Biochemist: The target is small ribosomal subunit protein bS16. Here are the two sequences.
Target sequence: MAVKIRLKRIGRHKHASYRIVVADSRSPRDGRFIQEIGIYQPVQEANTPALVRLDHEAAKKWLKVGAQPTDTVKNIFKKQGLYKEIREEKEEV
Starting binder, the first parent sequence: SEEEEDELLSPSELQKRIERLAKAIIRRASKNPKNKKILEKAKMVVEIAREIGSMKRPEEYVKSAFRLLLTLLRKMARYLKRVEEEEEENQ

The two are predicted to dock like this:
């Protein structure tokens, strides 16, 4: 059993939006989740930037207890500076 | 089983179990600096449980989250027991 941080699709057709969710790995991908920690809307048109809204504090807490982000979520976390924040917190201890 | 018992509990009963188990883990882990990471994880589980419990969420959502948190704590307790047994064998 593992805790996953993954994308849950909420958009239609090829213009998808996603929730960034914490879920039990045994739960179906489109099923129930424990907590929504963000929104991810990939680039849909060439001149439209991707939208990311992330609850950094929630994400850090779940990572600390061993939640495993998918590769796509890891990339989102990297672009949002989340891992840099975590490194800086460790140096304070 | 412990997981079957958890399904019968209210959210408040589950949260009390989370806090009780986490307190026991923290007490045991504090005895050895090698277990600092487990100590920090157990403290964070309690914080997560309190945040979830303060949200206005459907009861089933809260119970599912708390049951998962209890499972995490039980894994930490089993790991801590293995570490303690290995140190006794290596002395």
């Amino acid at each position: 059993m593992a805790v996953k941080i993954r994308l849950k699709r909420i958009g239609r057709h090829k213009h998808a939006s996603y929730r960034i969710v914490v879920a039990d790995s045994r739960s179906p991908r489109d099923g129930r989740f424990i907590q929504e920690i963000g929104i991810y809307q990939p680039v849909q048109e060439a001149n439209t930037p991707a939208l990311v809204r992330l609850d950094h504090e929630a994400a850090k807490k779940w990572l600390k207890v061993g939640a495993q982000p998918t590769d796509t979520v890891k990339n989102i976390f990297k672009k949002q500076g989340l891992y840099k924040e975590i490194r800086e917190e460790k140096e304070e201890v | 089983s412990e997981e079957e018992e958890d399904e019968l509990l209210s959210p408040s009963e589950l949260q009390k179990r989370i806090e009780r188990l986490a307190k026991a883990i923290i007490r045991r882990a504090s005895k050895n600096p090698k277990n600092k990471k487990i100590l920090e994880k157990a403290k964070m589980v309690v914080e997560i449980a309190r945040e979830i419990g303060s949200m206005k969420r459907p009861e089933e959502y809260v119970k599912s989250a708390f049951r998962l948190l209890l499972t995490l704590l039980r894994k930490m307790a089993r790991y801590l027991k293995r570490v303690e047994e290995e140190e006794e064998e290596n002395q």
Both the structures and the verdicts on binding are computed, taken from predicted complexes and how their interfaces score, and nothing here is measured.

Biochemist: In the computational model, does I48R+E60F tighten or loosen the complex with the target?

Structural biologist: It loosens the predicted complex, by a large margin, so the parent sequence stays. In the parent, I48 on the binder's helix 3 rests against the target's K61, W62 and V65, while E60 on helix 4 forms a salt bridge with the target's R32. Neither replacement is placed reliably by the model. A likely reason is charge: I48R brings a positive group towards the target's K61, and E60F removes the negative partner of R32. The two changes came together, so the blame can't be divided.

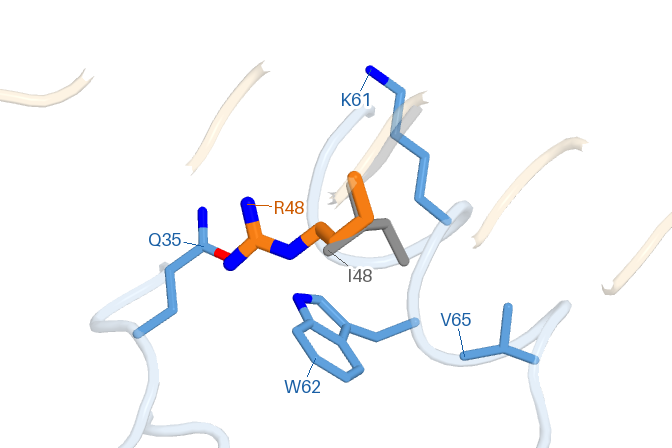
Close-up of I48R laid onto the earlier design's pose, with the old side chain gray, the new one orange and the target's Q35, K61, W62 and V65 blue. Throughout, dashed lines are the polar contacts of just the one model drawn; the description keeps to bonds found in a majority of the models.

Biochemist: Relative to the parent sequence, would K36N+L68H be expected to raise or lower binding to the target?

Structural biologist: Lower it, most likely, and plainly, so neither change is kept. K36, on helix 3, has no lasting contact with the target to begin with. L68, on helix 4, is buried against the target's M1, V3, D24 and I34. The model can't settle either new side chain. Swapping a greasy leucine for a polar histidine probably suits that mostly nonpolar patch poorly, though the pair was never separated.

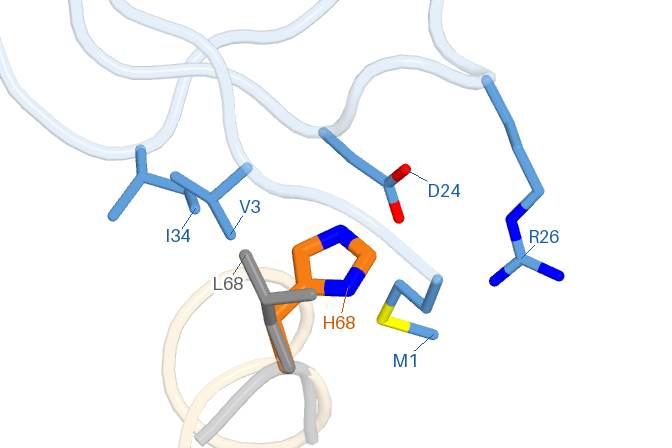
Close-up of L68H, with the target's M1, V3, D24, R26 and I34.

Biochemist: Would A65G make the binder better?

Structural biologist: Probably, yes; the prediction is plainly better, and G65 joins the parent sequence. A65, on helix 4, sits against the target's I34, and G65 only grazes it. The gains are nearby: the binder's M55 now touches the target's Q35, and R57 hydrogen-bonds to the backbone of the target's F33 and I34. Perhaps the smaller residue lets the neighboring loop settle closer.

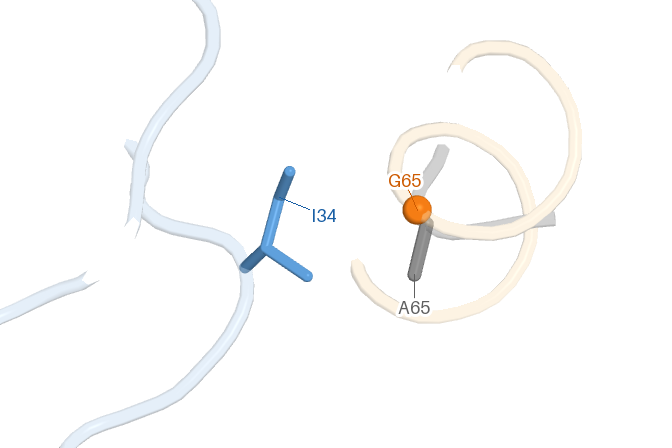
Close-up of A65G, with the target's I34.

Biochemist: I'm worried M44W might wreck binding. Should I be?

Structural biologist: Yes, binding is predicted to worsen greatly, and M44 stays. That methionine, on helix 3, lies against the target's K61 and V65. The tryptophan has no trustworthy position in the model. It is nonpolar enough for the spot, so its bulk is the likelier problem.

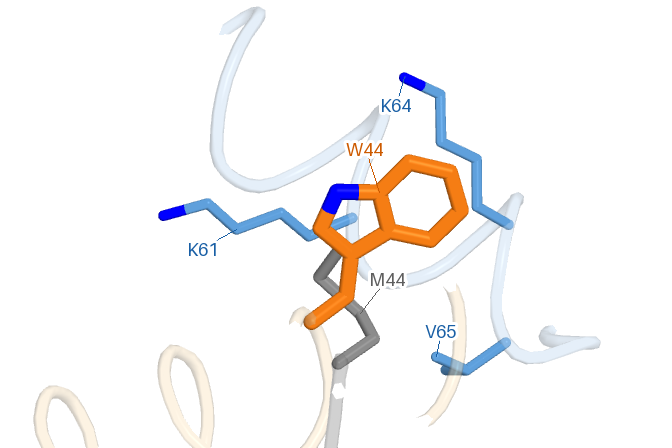
Close-up of M44W, with the target's K61, K64 and V65.

Biochemist: True or false: the M44I candidate is predicted to bind the target less tightly than the parent sequence does.

Structural biologist: False; it is predicted to bind more tightly, by a plain margin, and I44 enters the parent sequence. The isoleucine keeps the contacts with the target's K61 and V65 and adds one with K64. A compact, nonpolar side chain seems to suit this spot, where it can lie against V65 and the carbon chains of the lysines.

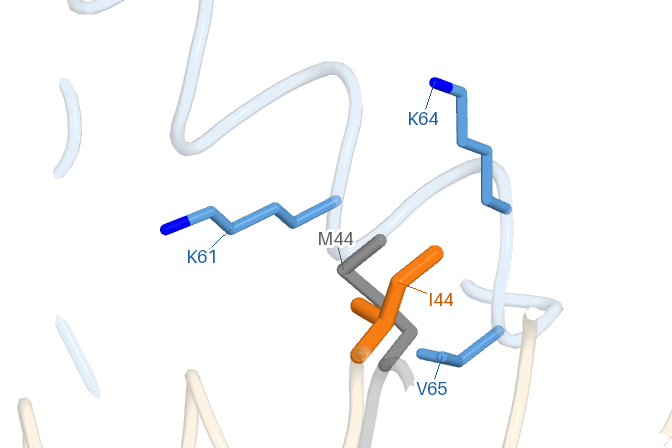
Close-up of M44I, with the target's K61, K64 and V65.

Biochemist: Is I44Y+E47T harmful or helpful to the complex with the target?

Structural biologist: Harmful, and severely so in the prediction, so both changes are dropped. Y44 still touches the target's K61 and K64 but loses V65, although the binder's V45 picks up V65 instead. Next to it on helix 3, E47 had both a salt bridge and packing with the target's K61; T47 keeps only the packing. The larger, more polar tyrosine may fit less well, and threonine can't supply the lost charge, but this candidate doesn't show which matters more.

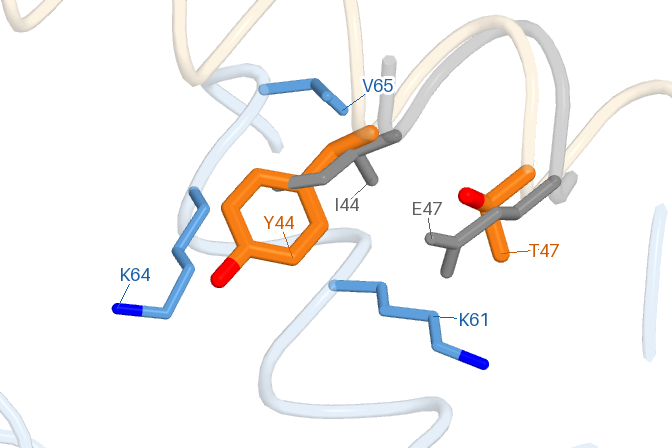
Close-up of I44Y+E47T, with the target's K61, K64 and V65.

Biochemist: In the computational model, does K41Y tighten or loosen the complex with the target?

Structural biologist: It loosens the modelled complex, by a large margin, and K41 remains. K41, on helix 3, only brushes the target's K64 and V65. The tyrosine makes a fuller contact with K64, yet two binder neighbors lose ground: I48 lets go of the target's V65, and I52 of its I34. The bulky ring probably costs more in disturbed packing than it earns.

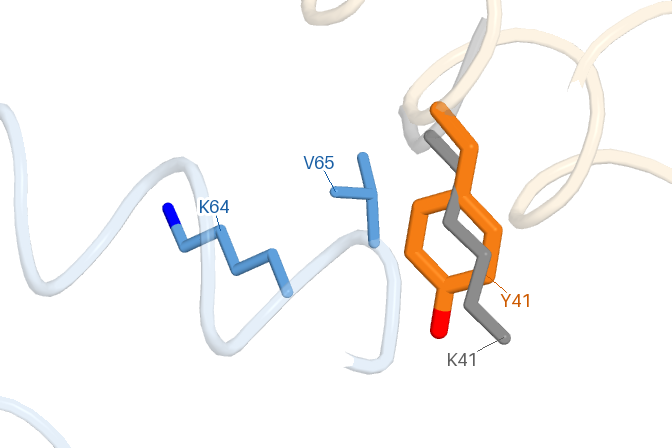
Close-up of K41Y, with the target's K64 and V65.

Biochemist: Relative to the parent sequence, would E47T+I52L be expected to raise or lower binding to the target?

Structural biologist: Neither; it would likely leave binding about unchanged, and the parent sequence stands. T47 again loses the salt bridge with the target's K61 while still touching it. On the same helix, L52 keeps the parent isoleucine's contact with the target's I34 and adds Q35, while the binder's R57 loses its packing on F33. Small gains and losses may cancel, and leucine is a close nonpolar stand-in for isoleucine.

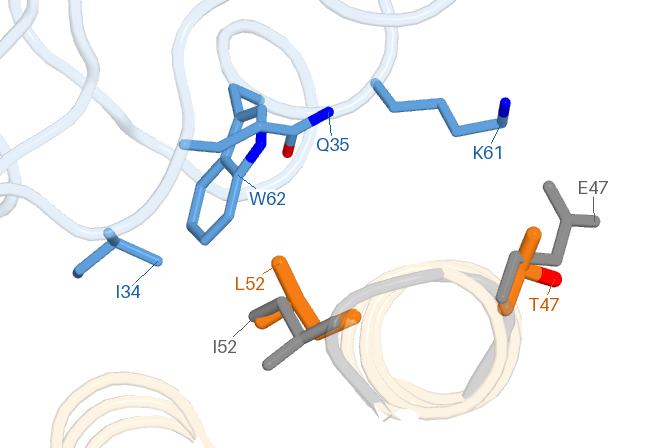
Close-up of I52L+E47T, with the target's I34, Q35, K61 and W62.

Biochemist: Would I48L+E51D make the binder better?

Structural biologist: Probably, yes; the pair is predicted to be plainly better, and both changes are carried forward. L48 touches the same target residues as I48 did: K61, W62 and V65. D51, also on helix 3, keeps the salt bridge with the target's K61 but gives up a hydrogen bond to Q35. The binder's I52 gains contact with the target's W62. Both swaps preserve the chemistry, nonpolar for nonpolar and acid for acid, but the contacts don't say which one brings the improvement.

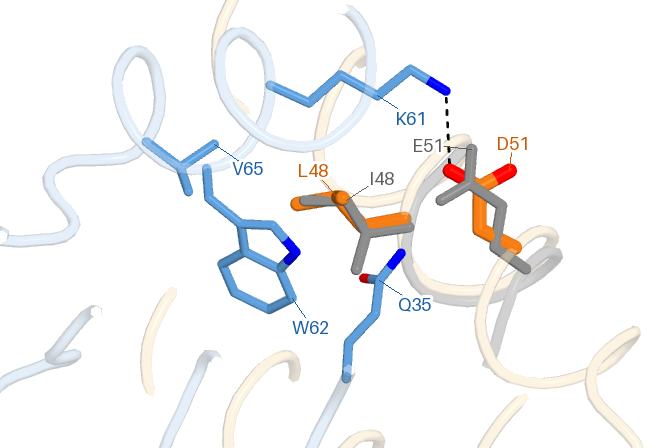
Close-up of I48L+E51D, with the target's Q35, K61, W62 and V65.

Biochemist: I'm worried I44T+Y61T might wreck binding. Should I be?

Structural biologist: No, the prediction leaves binding about where it was, and the parent sequence is kept. T44 holds on to the target's K61, K64 and V65. On helix 4, Y61 lay against the target's R32, whereas T61 only skims F33 and I34. The binder's V45 and L72 gain contact with the target's V65, but R57 loses its hydrogen bond to the backbone of F33, and E60 its packing on R32. Threonine is compact like isoleucine, which may be why position 44 copes.

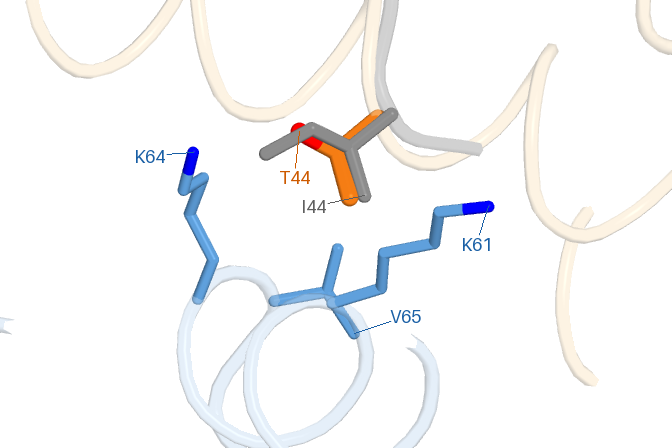
Close-up of I44T, with the target's K61, K64 and V65.

Biochemist: True or false: the K75R candidate is predicted to bind the target less tightly than the parent sequence does.

Structural biologist: False; binding is predicted to be roughly equal, and K75 stays. This helix 4 residue merely skims the target's M1 in the parent, and the arginine skims M1 and A2. The positive charge is retained and the contact is slight either way, so little would be expected to shift.

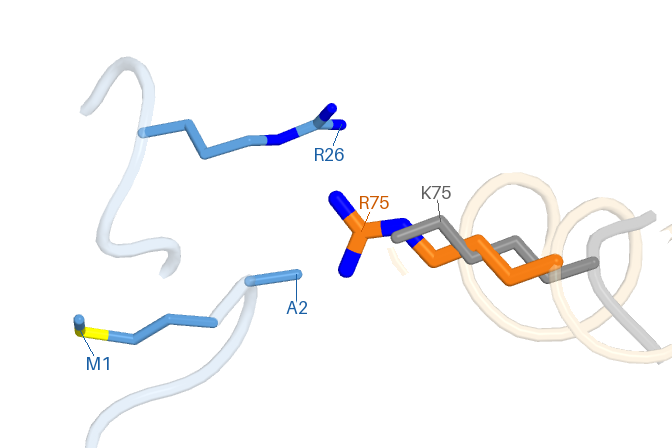
Close-up of K75R, with the target's M1, A2 and R26.

Biochemist: Is G65Y harmful or helpful to the complex with the target?

Structural biologist: Harmful, by a plain margin in the prediction, so G65 stays. The tyrosine itself gains contact with the target's I34 and W62. But the binder's I52 loses those same two residues, and R57 loses its hydrogen bond to the backbone of F33. The large side chain appears to take space its neighbors were using.

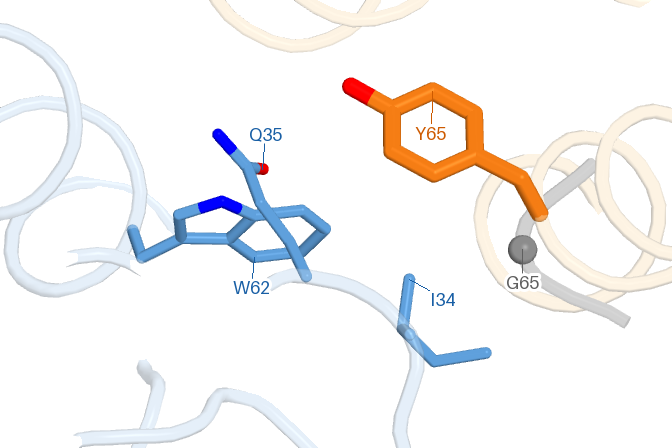
Close-up of G65Y, with the target's I34, Q35 and W62.

Biochemist: In the computational model, does R57I tighten or loosen the complex with the target?

Structural biologist: It loosens the predicted complex, plainly, and R57 is retained. R57 sits in the loop between helices 3 and 4, where its side chain hydrogen-bonds to the backbone of the target's F33 and I34 and also packs on F33. I57 finds no lasting contact, and the binder's I52 loses the target's W62. Isoleucine's side chain can't form hydrogen bonds, which probably explains much of the loss.

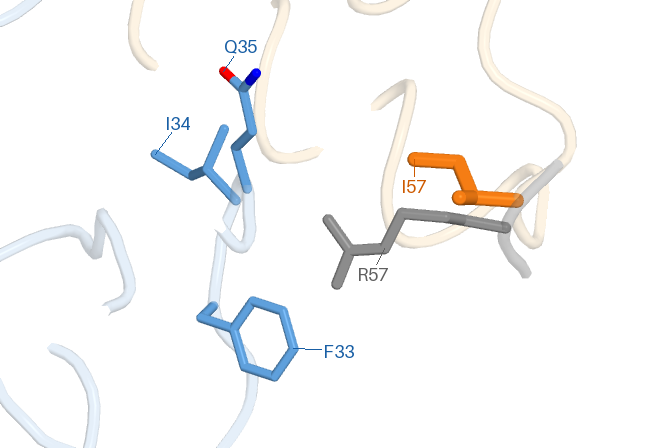
Close-up of R57I, with the target's F33, I34 and Q35.

Biochemist: Relative to the parent sequence, would Y61D be expected to raise or lower binding to the target?

Structural biologist: Neither; it would likely leave binding about the same, and Y61 stays. The tyrosine packs on the target's R32, while the aspartate forms a salt bridge with it. One reasonable partner for an arginine seems to have replaced another.

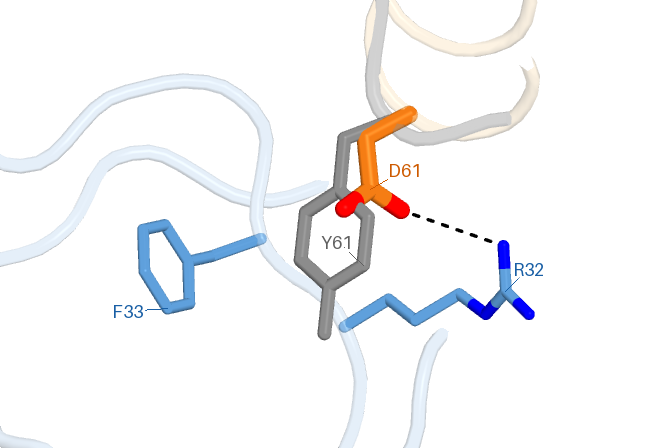
Close-up of Y61D, with the target's R32 and F33.

Biochemist: Would E19R+V45L make the binder better?

Structural biologist: Probably not; it is predicted to be about unchanged, and neither change is kept. Position 19, on helix 2, has no steady contact with the target before or after. On helix 3, V45 just grazes the target's V65, and L45 packs against it properly. Meanwhile the binder's L48 loses V65 and I52 loses W62, so the larger leucine may simply be trading places with its neighbors.

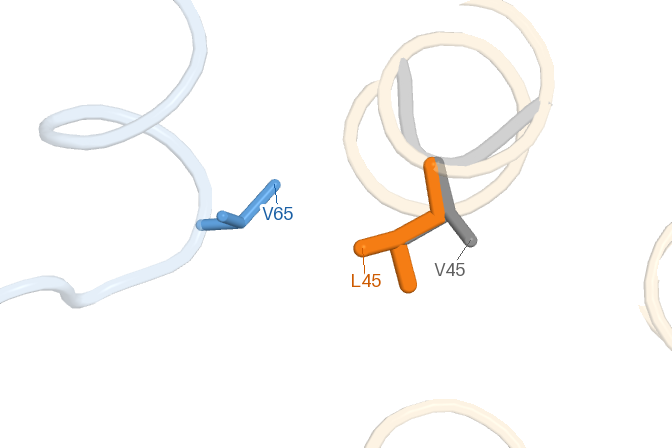
Close-up of V45L, with the target's V65.

Biochemist: I'm worried L70I might wreck binding. Should I be?

Structural biologist: No, it seems to leave predicted binding about as it was, and L70 stays. This helix 4 residue has no steady contact with the target in either form. One nonpolar side chain replaces another of the same size, away from the interface.

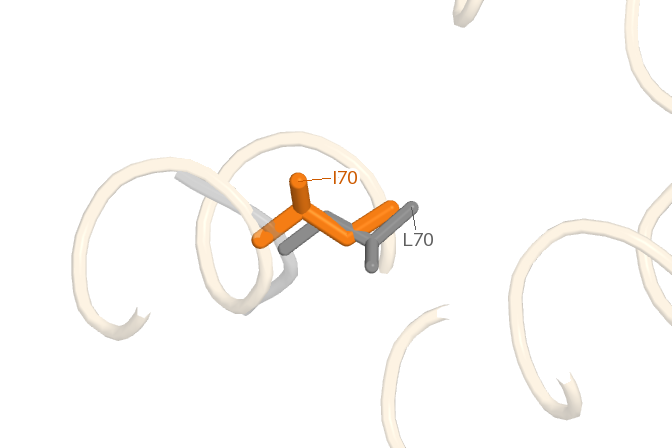
Close-up of L70I, with no target residue close enough to be drawn.

Biochemist: True or false: the R57W candidate is predicted to bind the target less tightly than the parent sequence does.

Structural biologist: True, it is predicted to bind far less tightly, so R57 stays. W57 rests on the target's Q35, but the arginine's hydrogen bonds to the backbone of F33 and I34 are gone, along with its packing on F33. The binder's Y61 picks up F33, while I52 loses W62. The tryptophan's new contact apparently doesn't make up for those lost hydrogen bonds.

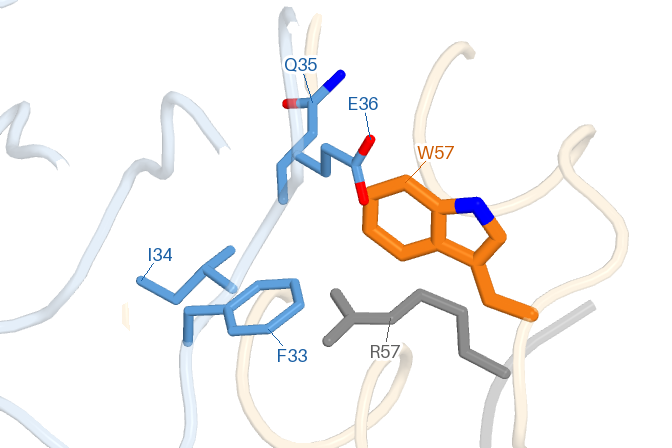
Close-up of R57W, with the target's F33, I34, Q35 and E36.

Biochemist: Is E47A+L72I harmful or helpful to the complex with the target?

Structural biologist: Neither; the prediction is roughly neutral, and the parent sequence is unchanged. A47 loses the salt bridge with the target's K61 but still touches it. On helix 4, L72 packs on the target's M1 and V3, while I72 only skims V3 and V65. Why these losses cost so little isn't clear from the contacts, though D51 offers K61 another negative partner.

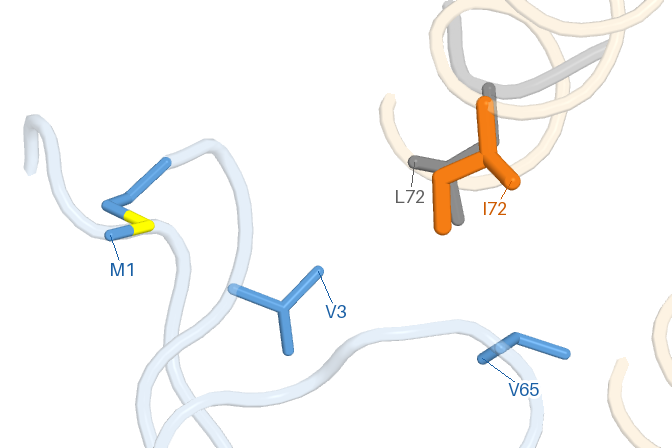
Close-up of L72I, with the target's M1, V3 and V65.

Biochemist: So which design comes out best overall?

Structural biologist: The one carrying M44I, I48L, E51D and A65G, predicted to be far better than the start.
Best design: SEEEEDELLSPSELQKRIERLAKAIIRRASKNPKNKKILEKAKIVVELARDIGSMKRPEEYVKSGFRLLLTLLRKMARYLKRVEEEEEENQ

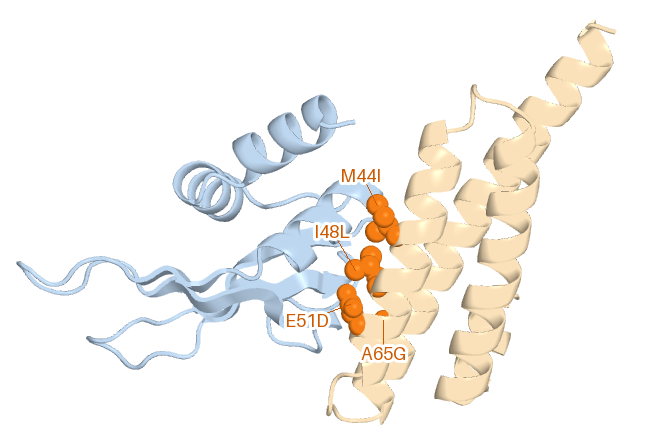
The whole final complex, with the target pale blue, the binder pale orange and the side chains that differ from the start shown as orange spheres.

Biochemist: What does this target want from a binder, then?

Structural biologist: The predictions favor a nonpolar stripe along helices 3 and 4. Positions 44, 48 and 52 cover the target's K61, W62, K64, V65 and I34, and L68, L69 and L72 cover M1, V3, I34 and W62. Position 44 favors something compact: isoleucine did best, threonine held level alongside another change, and the aromatic candidates fell far behind. At 48, isoleucine and leucine both serve, while arginine belonged to a pair that failed badly. L68 looks worth keeping nonpolar, though histidine there was tried only with a second change.

Around that stripe, the predictions favor acids facing the target's basic residues: position 51 for K61, and E60 for R32. The acid at 47 looks less essential, since two pairs that removed it held level, but it was never tested alone. Position 61 tolerates variation.

R57 is the clearest polar requirement, because both replacements lost its hydrogen bonds to the target's backbone and weakened predicted binding. Finally, the model advises against bulk where the fit is close: glycine is favored at 65, and tyrosine at 41 or 65 gains contacts of its own while costing its neighbors theirs.